The target is a STAS domain-containing protein from Halarcobacter, possibly a single domain of it.

Target sequence: MKSNYLISNNIAIFTLNPEDKHLDDMGVKILQTAKKEFVHSTIFDLALFDVISSEDIAFIEKLVQILKLHNIEVIVCNFNVYSASILFHFVENISFKTELNVQKAMDAIKSNKKK

Starting minibinder: PSREMLRFVDQIIRAGERGDADEVARVLRRIQRRFPRISNEFLARLVYELFRRASPRTINVIFPALLRFMIEAAKRNGLEVRDVRRAYDRIERQ

Folding the sequences together gives this model.
């Protein structure tokens, strides 16, 4: 896979590569990484997605659902959204939390754990 | 759109232009407190005015908070997204 990751404060931060959309096993690879690193919280950084499409959203939603089934939290950040049509698509279809950037996503994870 | 809605729109856009996503979220929470019942037309108008007036860079700052707000407002008011989208399309055609 062309996506990479790093670990910070027991959080796996995946910089997703849109070229990985064609990988049938991308969800398995991300789940195996989270389990290997013993994390229960992840961040999907979409900085490499120039303009997010409906196909991109479906790809991300699939990965998120796999992690959620294994009780792993996901926050998605760094969107490039240029139309209200994409917003409505997200409202209709999304099962994941969003934040502006990685730091805001990390802050949100920290806040949830202290509750 | 009402003068009150346009004031909120301006506050959101100004916060987004500064990169202040926390302030965007705070303004959206103020909208929920000010308008406890929100219609399809209200949500559609709010989205339309934001996307019409804000630059793409500003929209990206606004988007995470706006998304959370839309989901919560639709749930609280028993709204279907397809009806909000339909209202949006009507506004856009004007």
């Amino acid at each position: 896979m062309k996506s990479n990751y790093l670990i910070s404060n027991n959080i796996a931060i995946f910089t997703l590569n849109p070229e990985d959309k064609h990988l049938d096993d991308m969800g398995v690879k991300i789940l195996q990484t989270a389990k290997k690193e013993f994390v229960h919280s992840t961040i999907f950084d979409l900085a490499l997605f120039d303009v997010i499409s409906s196909e991109d959203i479906a790809f991300i939603e699939k990965l998120v659902q796999i992690l959620k089934l294994h009780n792993i939290e996901v926050i998605v950040c760094n969107f490039n959204v240029y139309s209200a049509s994409i917003l409505f698509h997200f409202v209709e279809n999304i099962s994941f939390k969003t934040e502006l950037n990685v730091q805001k996503a990390m802050d949100a994870i920290k806040s949830n754990k202290k509750k | 759109p009402s003068r009150e809605m346009l004031r909120f729109v301006d506050q959101i856009i100004r916060a987004g232009e500064r990169g202040d996503a926390d302030e965007v979220a705070r303004v959206l929470r103020r909208i929920q407190r000010r308008f406890p019942r929100i219609s399809n037309e209200f949500l559609a108008r709010l989205v339309y005015e934001l996307f019409r007036r804000a630059s793409p860079r500003t929209i990206n700052v606004i988007f995470p908070a706006l998304l959370r707000f839309m989901i919560e407002a639709a749930k609280r008011n028993g709204l279907e997204v397809r009806d909000v989208r339909r209202a949006y399309d009507r506004i856009e055609r004007q």

Nothing here was measured in a lab: the structures and outcomes are all computed predictions.

What happens when the binder takes N60->D and L66->A in helix 4? N60 hydrogen bonds to target N80 and the backbone of target V81, while L66 rests on target L87. The candidate ranks worse than the start. D60 keeps the backbone bond but loses the one to N80, and A66 hardly reaches L87. Either loss could be responsible, and a new contact between binder I59 and target V81 does not make up the difference.

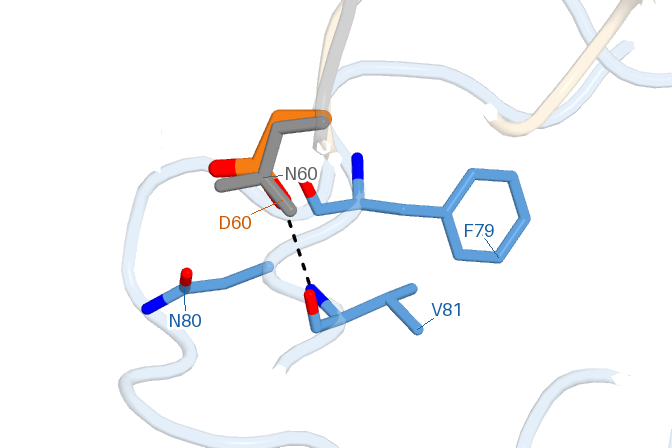
N60->D, with the old side chain in gray, the new one in orange and target F79, N80 and V81 in blue. Dashes in these pictures mark polar contacts in a single prediction; the text counts only contacts that most of the models share.

How do D22->Y, F63->M and V81->N fare together? Binder D22, in helix 2, forms a salt bridge with target K104. F63, in helix 4, sits among target F79, V81, L87 and F90, and the binder's own V81, in helix 5, meets target F88, V91 and E92. This candidate ranks far worse. It cannot be placed reliably on the target, so there are no contacts to show which replacement is responsible.

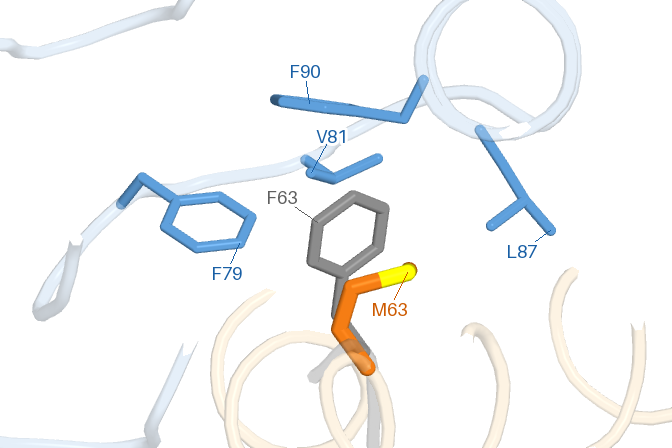
F63->M among target F79, V81, L87 and F90.

What about F63->E alone, at that same patch of target F79, V81, L87 and F90? It is predicted to diminish binding sharply, and no dependable complex emerges. The likely reason is that glutamate removes the ring's packing and brings a charge into greasy surroundings.

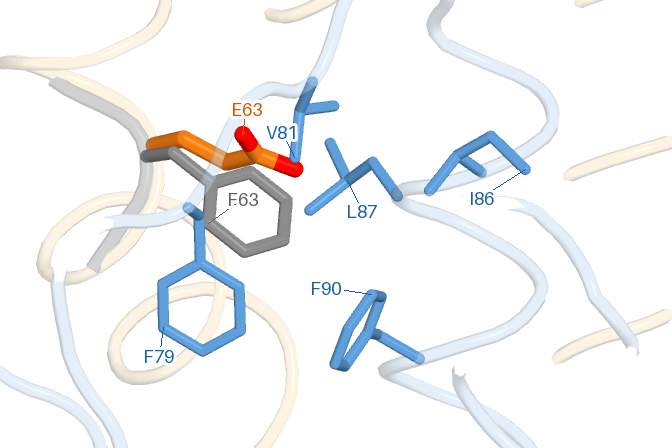
F63->E laid onto the earlier design's pose, with target F79, V81, I86, L87 and F90.

Do Y48->F and R68->N make a difference? Binder Y48, in helix 3, has no consistent contact with the target, while R68, in helix 4, hydrogen bonds to the backbone of target T98. The pair is predicted to be tolerated, ranking about level with the parent sequence, which stays in place. F48 remains out of contact and N68 only grazes T98, suggesting that the hydrogen bond is dispensable.

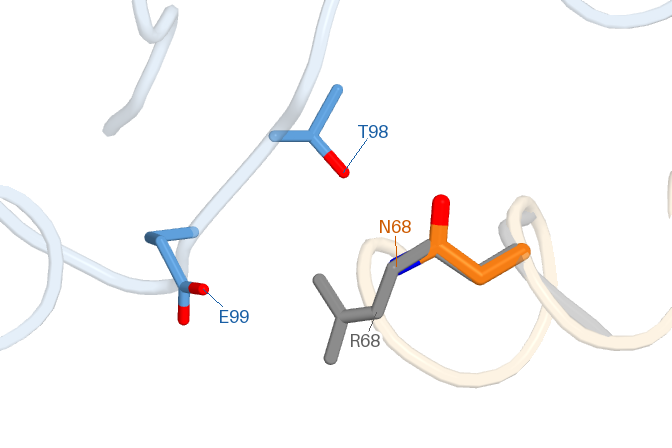
R68->N beside target T98 and E99.

What comes of L66->V with Y88->F? Binder L66 touches target L87, and Y88, in helix 5, lies against target A84 and F88. The ranking is essentially unchanged, and neither replacement is kept. Both new side chains hold the same partners, although binder V81 loses touch with target F88. A smaller hydrophobic residue at 66 and a ring without its hydroxyl at 88 appear sufficient.

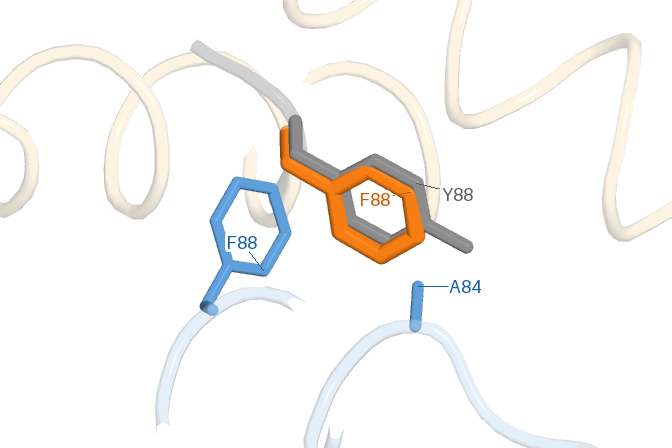
Binder Y88->F against target A84 and F88.

What if two charges are reversed, with D22->R and R68->E? Binder D22 pairs with target K104, and R68 bonds to the backbone of target T98. The candidate ranks worse. Neither new residue keeps a regular contact, though binder I59 picks up target V81. Since losing the bond at 68 was tolerated earlier, suspicion falls on R22, which puts a positive charge near a lysine.

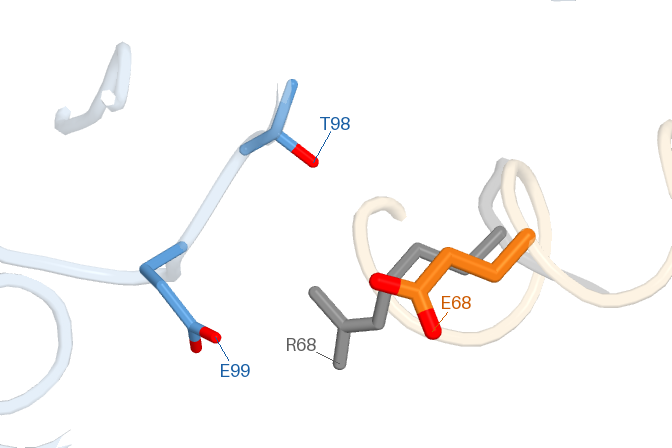
R68->E near target T98 and E99.

How does the binder respond to A21->P, N60->I and I71->R? A21, in helix 2, touches target L100, N60 bonds to target N80 and V81, and I71, in helix 4, leans on target V91. The combination is predicted to boost binding and becomes the parent sequence. P21 reaches target L100 and K104, and I60 trades its hydrogen bonds for packing against target N80 and Y82. R71 lies along target V91 and I94 and bonds to the backbone of F90 and I94, while binder L67 gives up I94. Arginine's reach to backbone carbonyls and isoleucine's fit beside a ring may both help, but their effects cannot be separated.

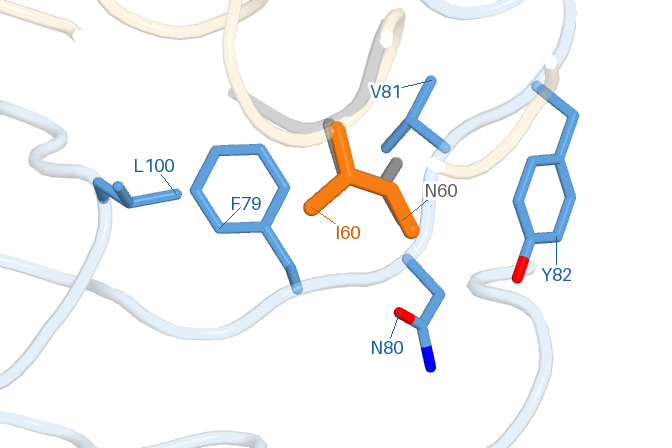
N60->I with target F79, N80, V81, Y82 and L100.

Where do D22->S, L67->V and Y88->L take this new parent sequence? D22 holds the salt bridge to target K104, L67 in helix 4 touches target L87, F90, V91 and T98, and Y88 covers target A84 and F88. The set is predicted to be severely damaging. The salt bridge disappears, V67 retains only F90 and V91, L88 loses A84, and binder I60 slips off target Y82. Shorter side chains probably thin the interface in several places at once.

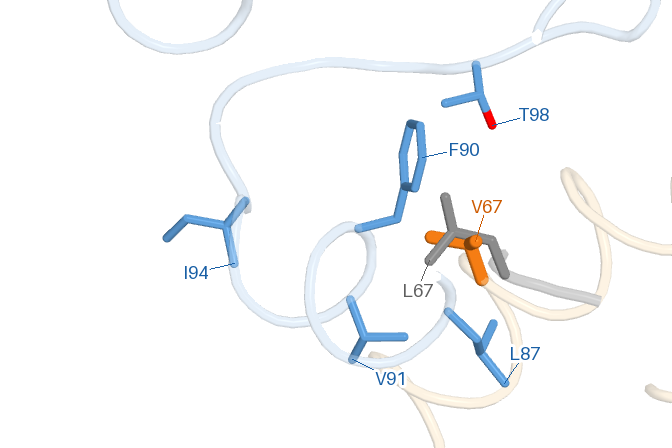
L67->V with target L87, F90, V91, I94 and T98.

What does F51->L do on its own? This binder ring in helix 3 spreads across target Y82, S83, A84 and L87. The candidate ranks worse. L51 reaches only A84, and target L87 loses binder L67 while gaining M70. Leucine is still hydrophobic, but it seems to lack the breadth to cover this stretch.

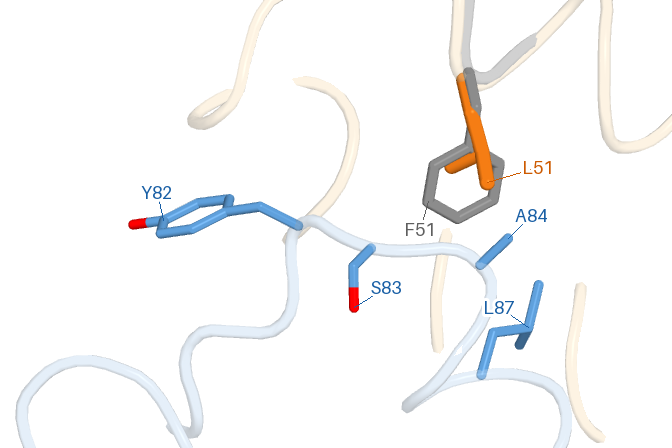
F51->L facing target Y82, S83, A84 and L87.

And Y88->F by itself, where the binder's tyrosine meets target A84 and F88? It ranks about the same as the parent sequence and is not carried forward. The phenylalanine keeps both partners, so the hydroxyl apparently adds little.

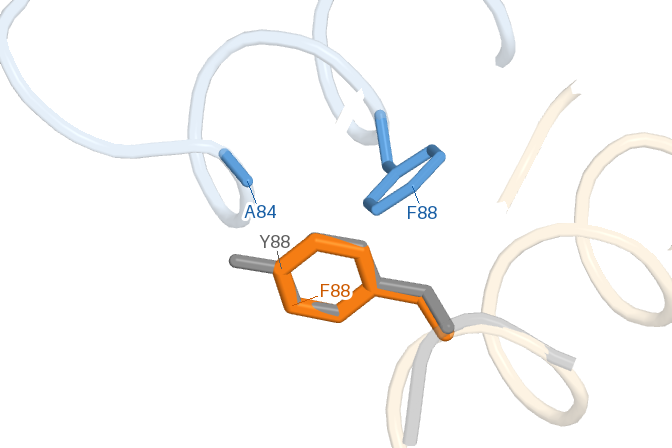
Binder Y88->F next to target A84 and F88.

What follows from Q32->E and V81->K? Binder Q32, in helix 2, has no lasting target contact, and binder V81 now touches target V91 and E92. The pair is predicted to be advantageous, and both enter the parent sequence. E32 stays out of contact, while K81 keeps the same partners. Binder M70 gains target L87 and binder R82 gains E92, as L67 lets go of target T98. Lysine may suit this spot by laying its carbon chain on V91 and bringing positive charge near E92, though it forms no salt bridge and E32 could also contribute.

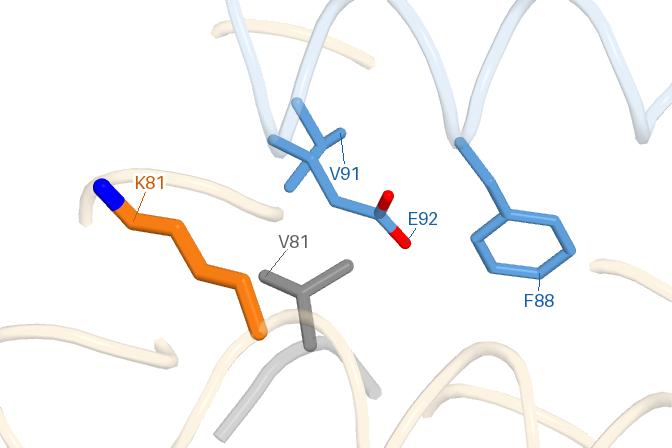
Binder V81->K with target F88, V91 and E92.

How do P21->Q and K81->L compare? Binder P21 rests on target L100, and K81 on target V91 and E92. This candidate ranks far below the parent sequence. Q21 still touches L100 and L81 keeps V91 but loses E92, while binder L67 and R71 gain packing on target T98 and I94, respectively. Losing the lysine's charge or the proline's rigidity might matter, but these modest contact changes do not explain so large a drop.

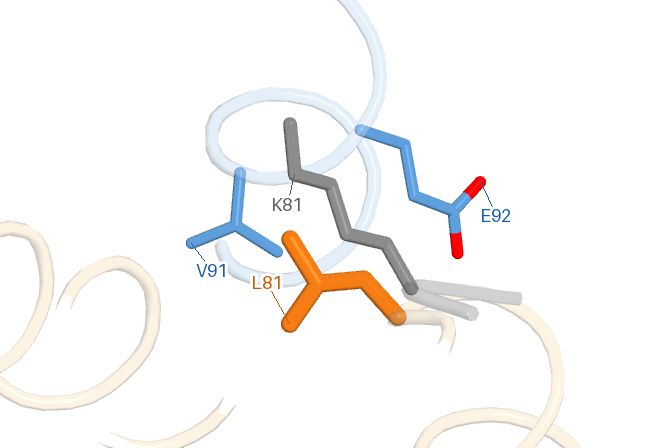
K81->L beside target V91 and E92.

What is the effect of F51->I, I59->V and R85->N? Binder F51 spans target Y82 to A84 and L87, and I59, in helix 4, just brushes target V81 and Y82. R85, in helix 5, lies on target F88 and forms a salt bridge with E92. Binding is predicted to diminish greatly, and the binder finds no convincing placement. The missing ring at 51 and charge at 85 are both plausible causes.

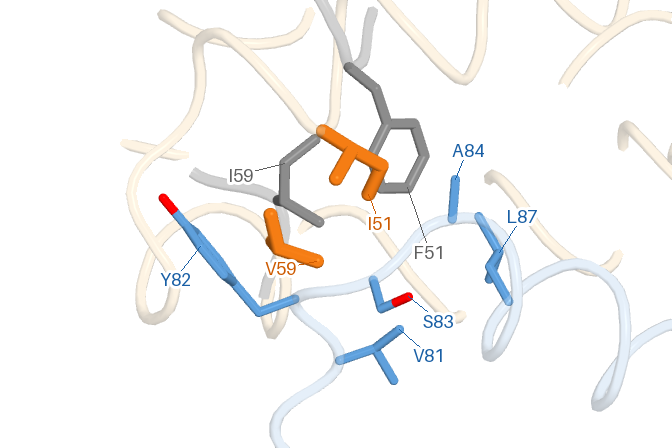
F51->I and I59->V with target V81, Y82, S83, A84 and L87.

What about L66->N, R68->Y and R85->H? Binder L66 touches target L87, R68 bonds to target T98 and now also pairs with E99, and R85 engages target F88 and E92. The candidate ranks much worse, with a bound arrangement too uncertain to read. Polar asparagine may sit poorly against L87, and a short, mostly neutral histidine is unlikely to replace the salt bridge to E92, but neither idea is tested separately.

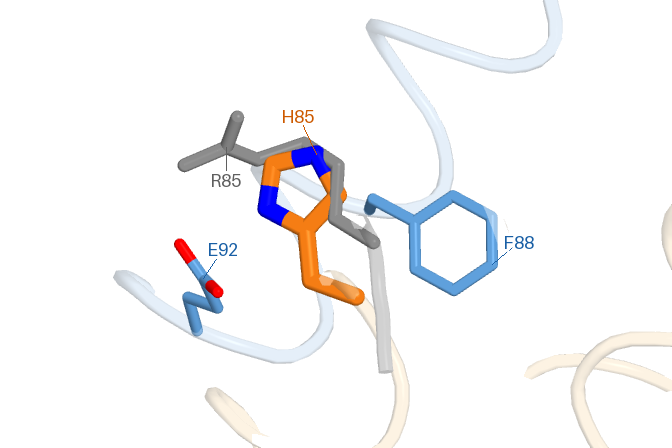
R85->H near target F88 and E92.

What happens when D22->Y alone replaces the binder's salt bridge partner for target K104? The replacement is predicted to be highly damaging. Y22 still lies against K104 but cannot balance its charge. That points to the charge pairing as the useful feature, consistent with the poorer rankings of the other candidates that replace D22.

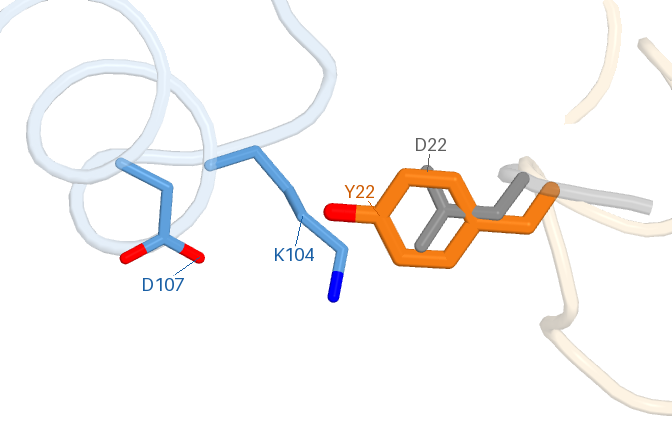
D22->Y with target K104 and D107.

How does Y88->D play out, where the binder's ring covers target A84 and F88? It ranks far worse and yields no trustworthy complex. A small charged group is probably a poor match for this nonpolar surface, where phenylalanine serves about as well as tyrosine.

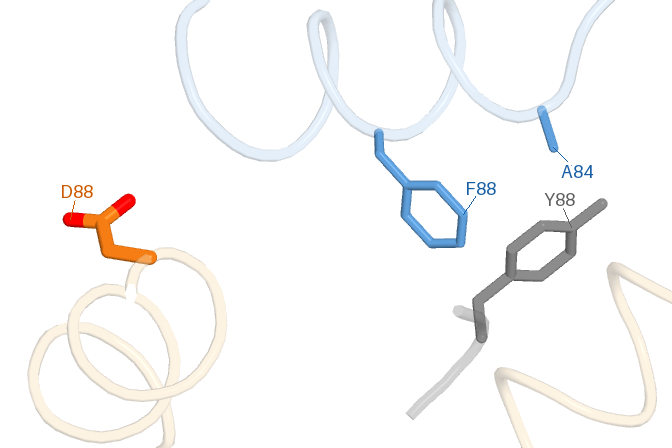
Binder Y88->D laid onto the earlier design's pose, with target A84 and F88.

And R68->D, at the binder arginine that bonds to the backbone of target T98 and forms a salt bridge with E99? This candidate ranks better and becomes the parent sequence. D68 makes no persistent target contact, and binder R71 loses its bond to the backbone of target F90, so the contacts do not explain the gain. An effect on the binder's own charge balance is one possibility.

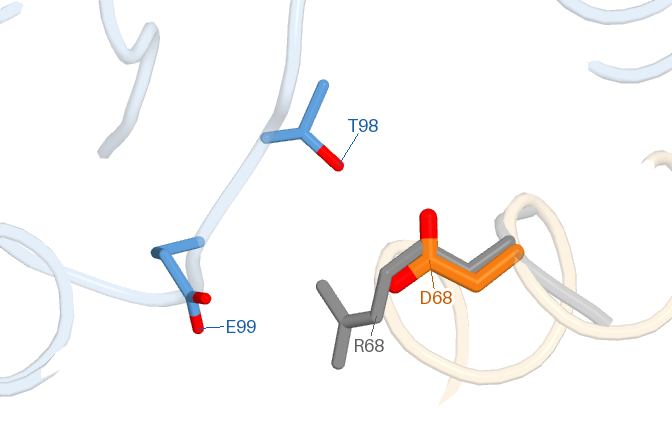
R68->D beside target T98 and E99.

What do F63->L and R82->P bring? Binder F63 nestles among target F79, V81, L87 and F90, and R82, in helix 5, touches target E92. Together they are predicted to diminish binding steeply. L63 keeps only F79 and V81, and P82 merely skims target V91 and E92. Binder L66 loses target L87, and L67 and K81 lose V91, though L67 picks up F79. Leucine may underfill the patch and proline may disturb its helix, so either could loosen the neighboring contacts.

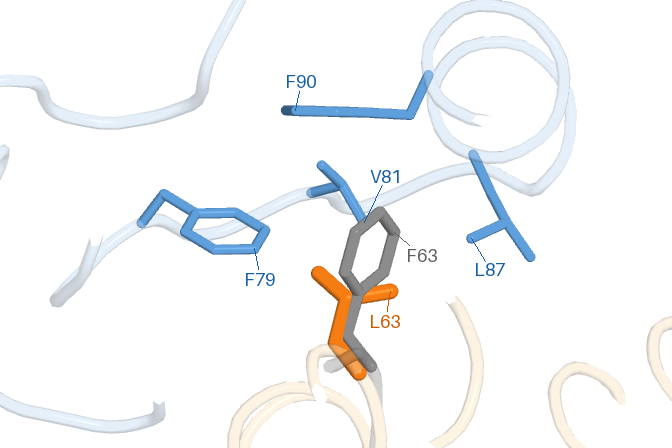
F63->L among target F79, V81, L87 and F90.

The best design overall carries A21->P, Q32->E, N60->I, R68->D, I71->R and V81->K. It ranks far better than the start, and its interface is predicted with confidence.

Its sequence: PSREMLRFVDQIIRAGERGDPDEVARVLRRIERRFPRISNEFLARLVYELFRRASPRTIIVIFPALLDFMREAAKRNGLEKRDVRRAYDRIERQ

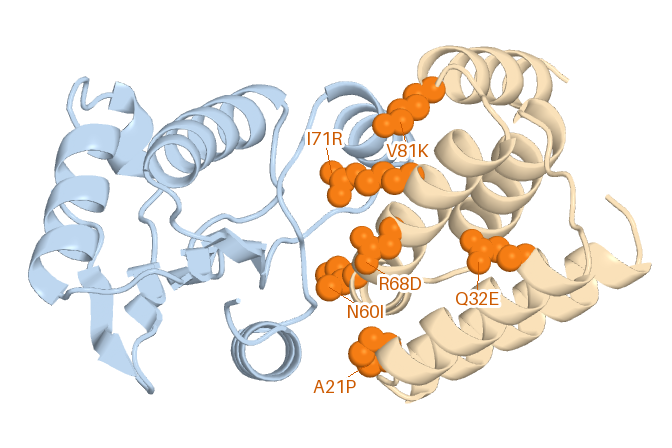
The whole final complex, with the target in pale blue, the binder in pale orange and the side chains that differ from the start as orange spheres.

The predictions favor a binder that covers the target's largely hydrophobic stretch from F79 to V91 with broad nonpolar side chains. Phenylalanine is preferred at binder positions 51 and 63, and either tyrosine or phenylalanine suits 88. Between them, binder L66, L67 and M70 gather around target L87, with valine tolerated at 66.

Around that core, the predictions favor aspartate at binder 22 to pair with target K104, and positive side chains at 81, 82 and 85 near target E92, although the evidence for these three comes from combined replacements. Binder P21, I60 and R71 are likewise favored as a group, with proline on target L100, isoleucine against target N80 and Y82, and arginine bonding in the final design to the backbone of target I94 and F96. Position 68 needs no target contact and ranks better as aspartate than as arginine.

The changes to avoid, by these predictions, are acidic residues at binder 63 or 88, a smaller side chain at 51 and loss of the negative charge at 22. Trimming 63 or 67, or putting proline at 82, also looks risky, though each appears only alongside other replacements.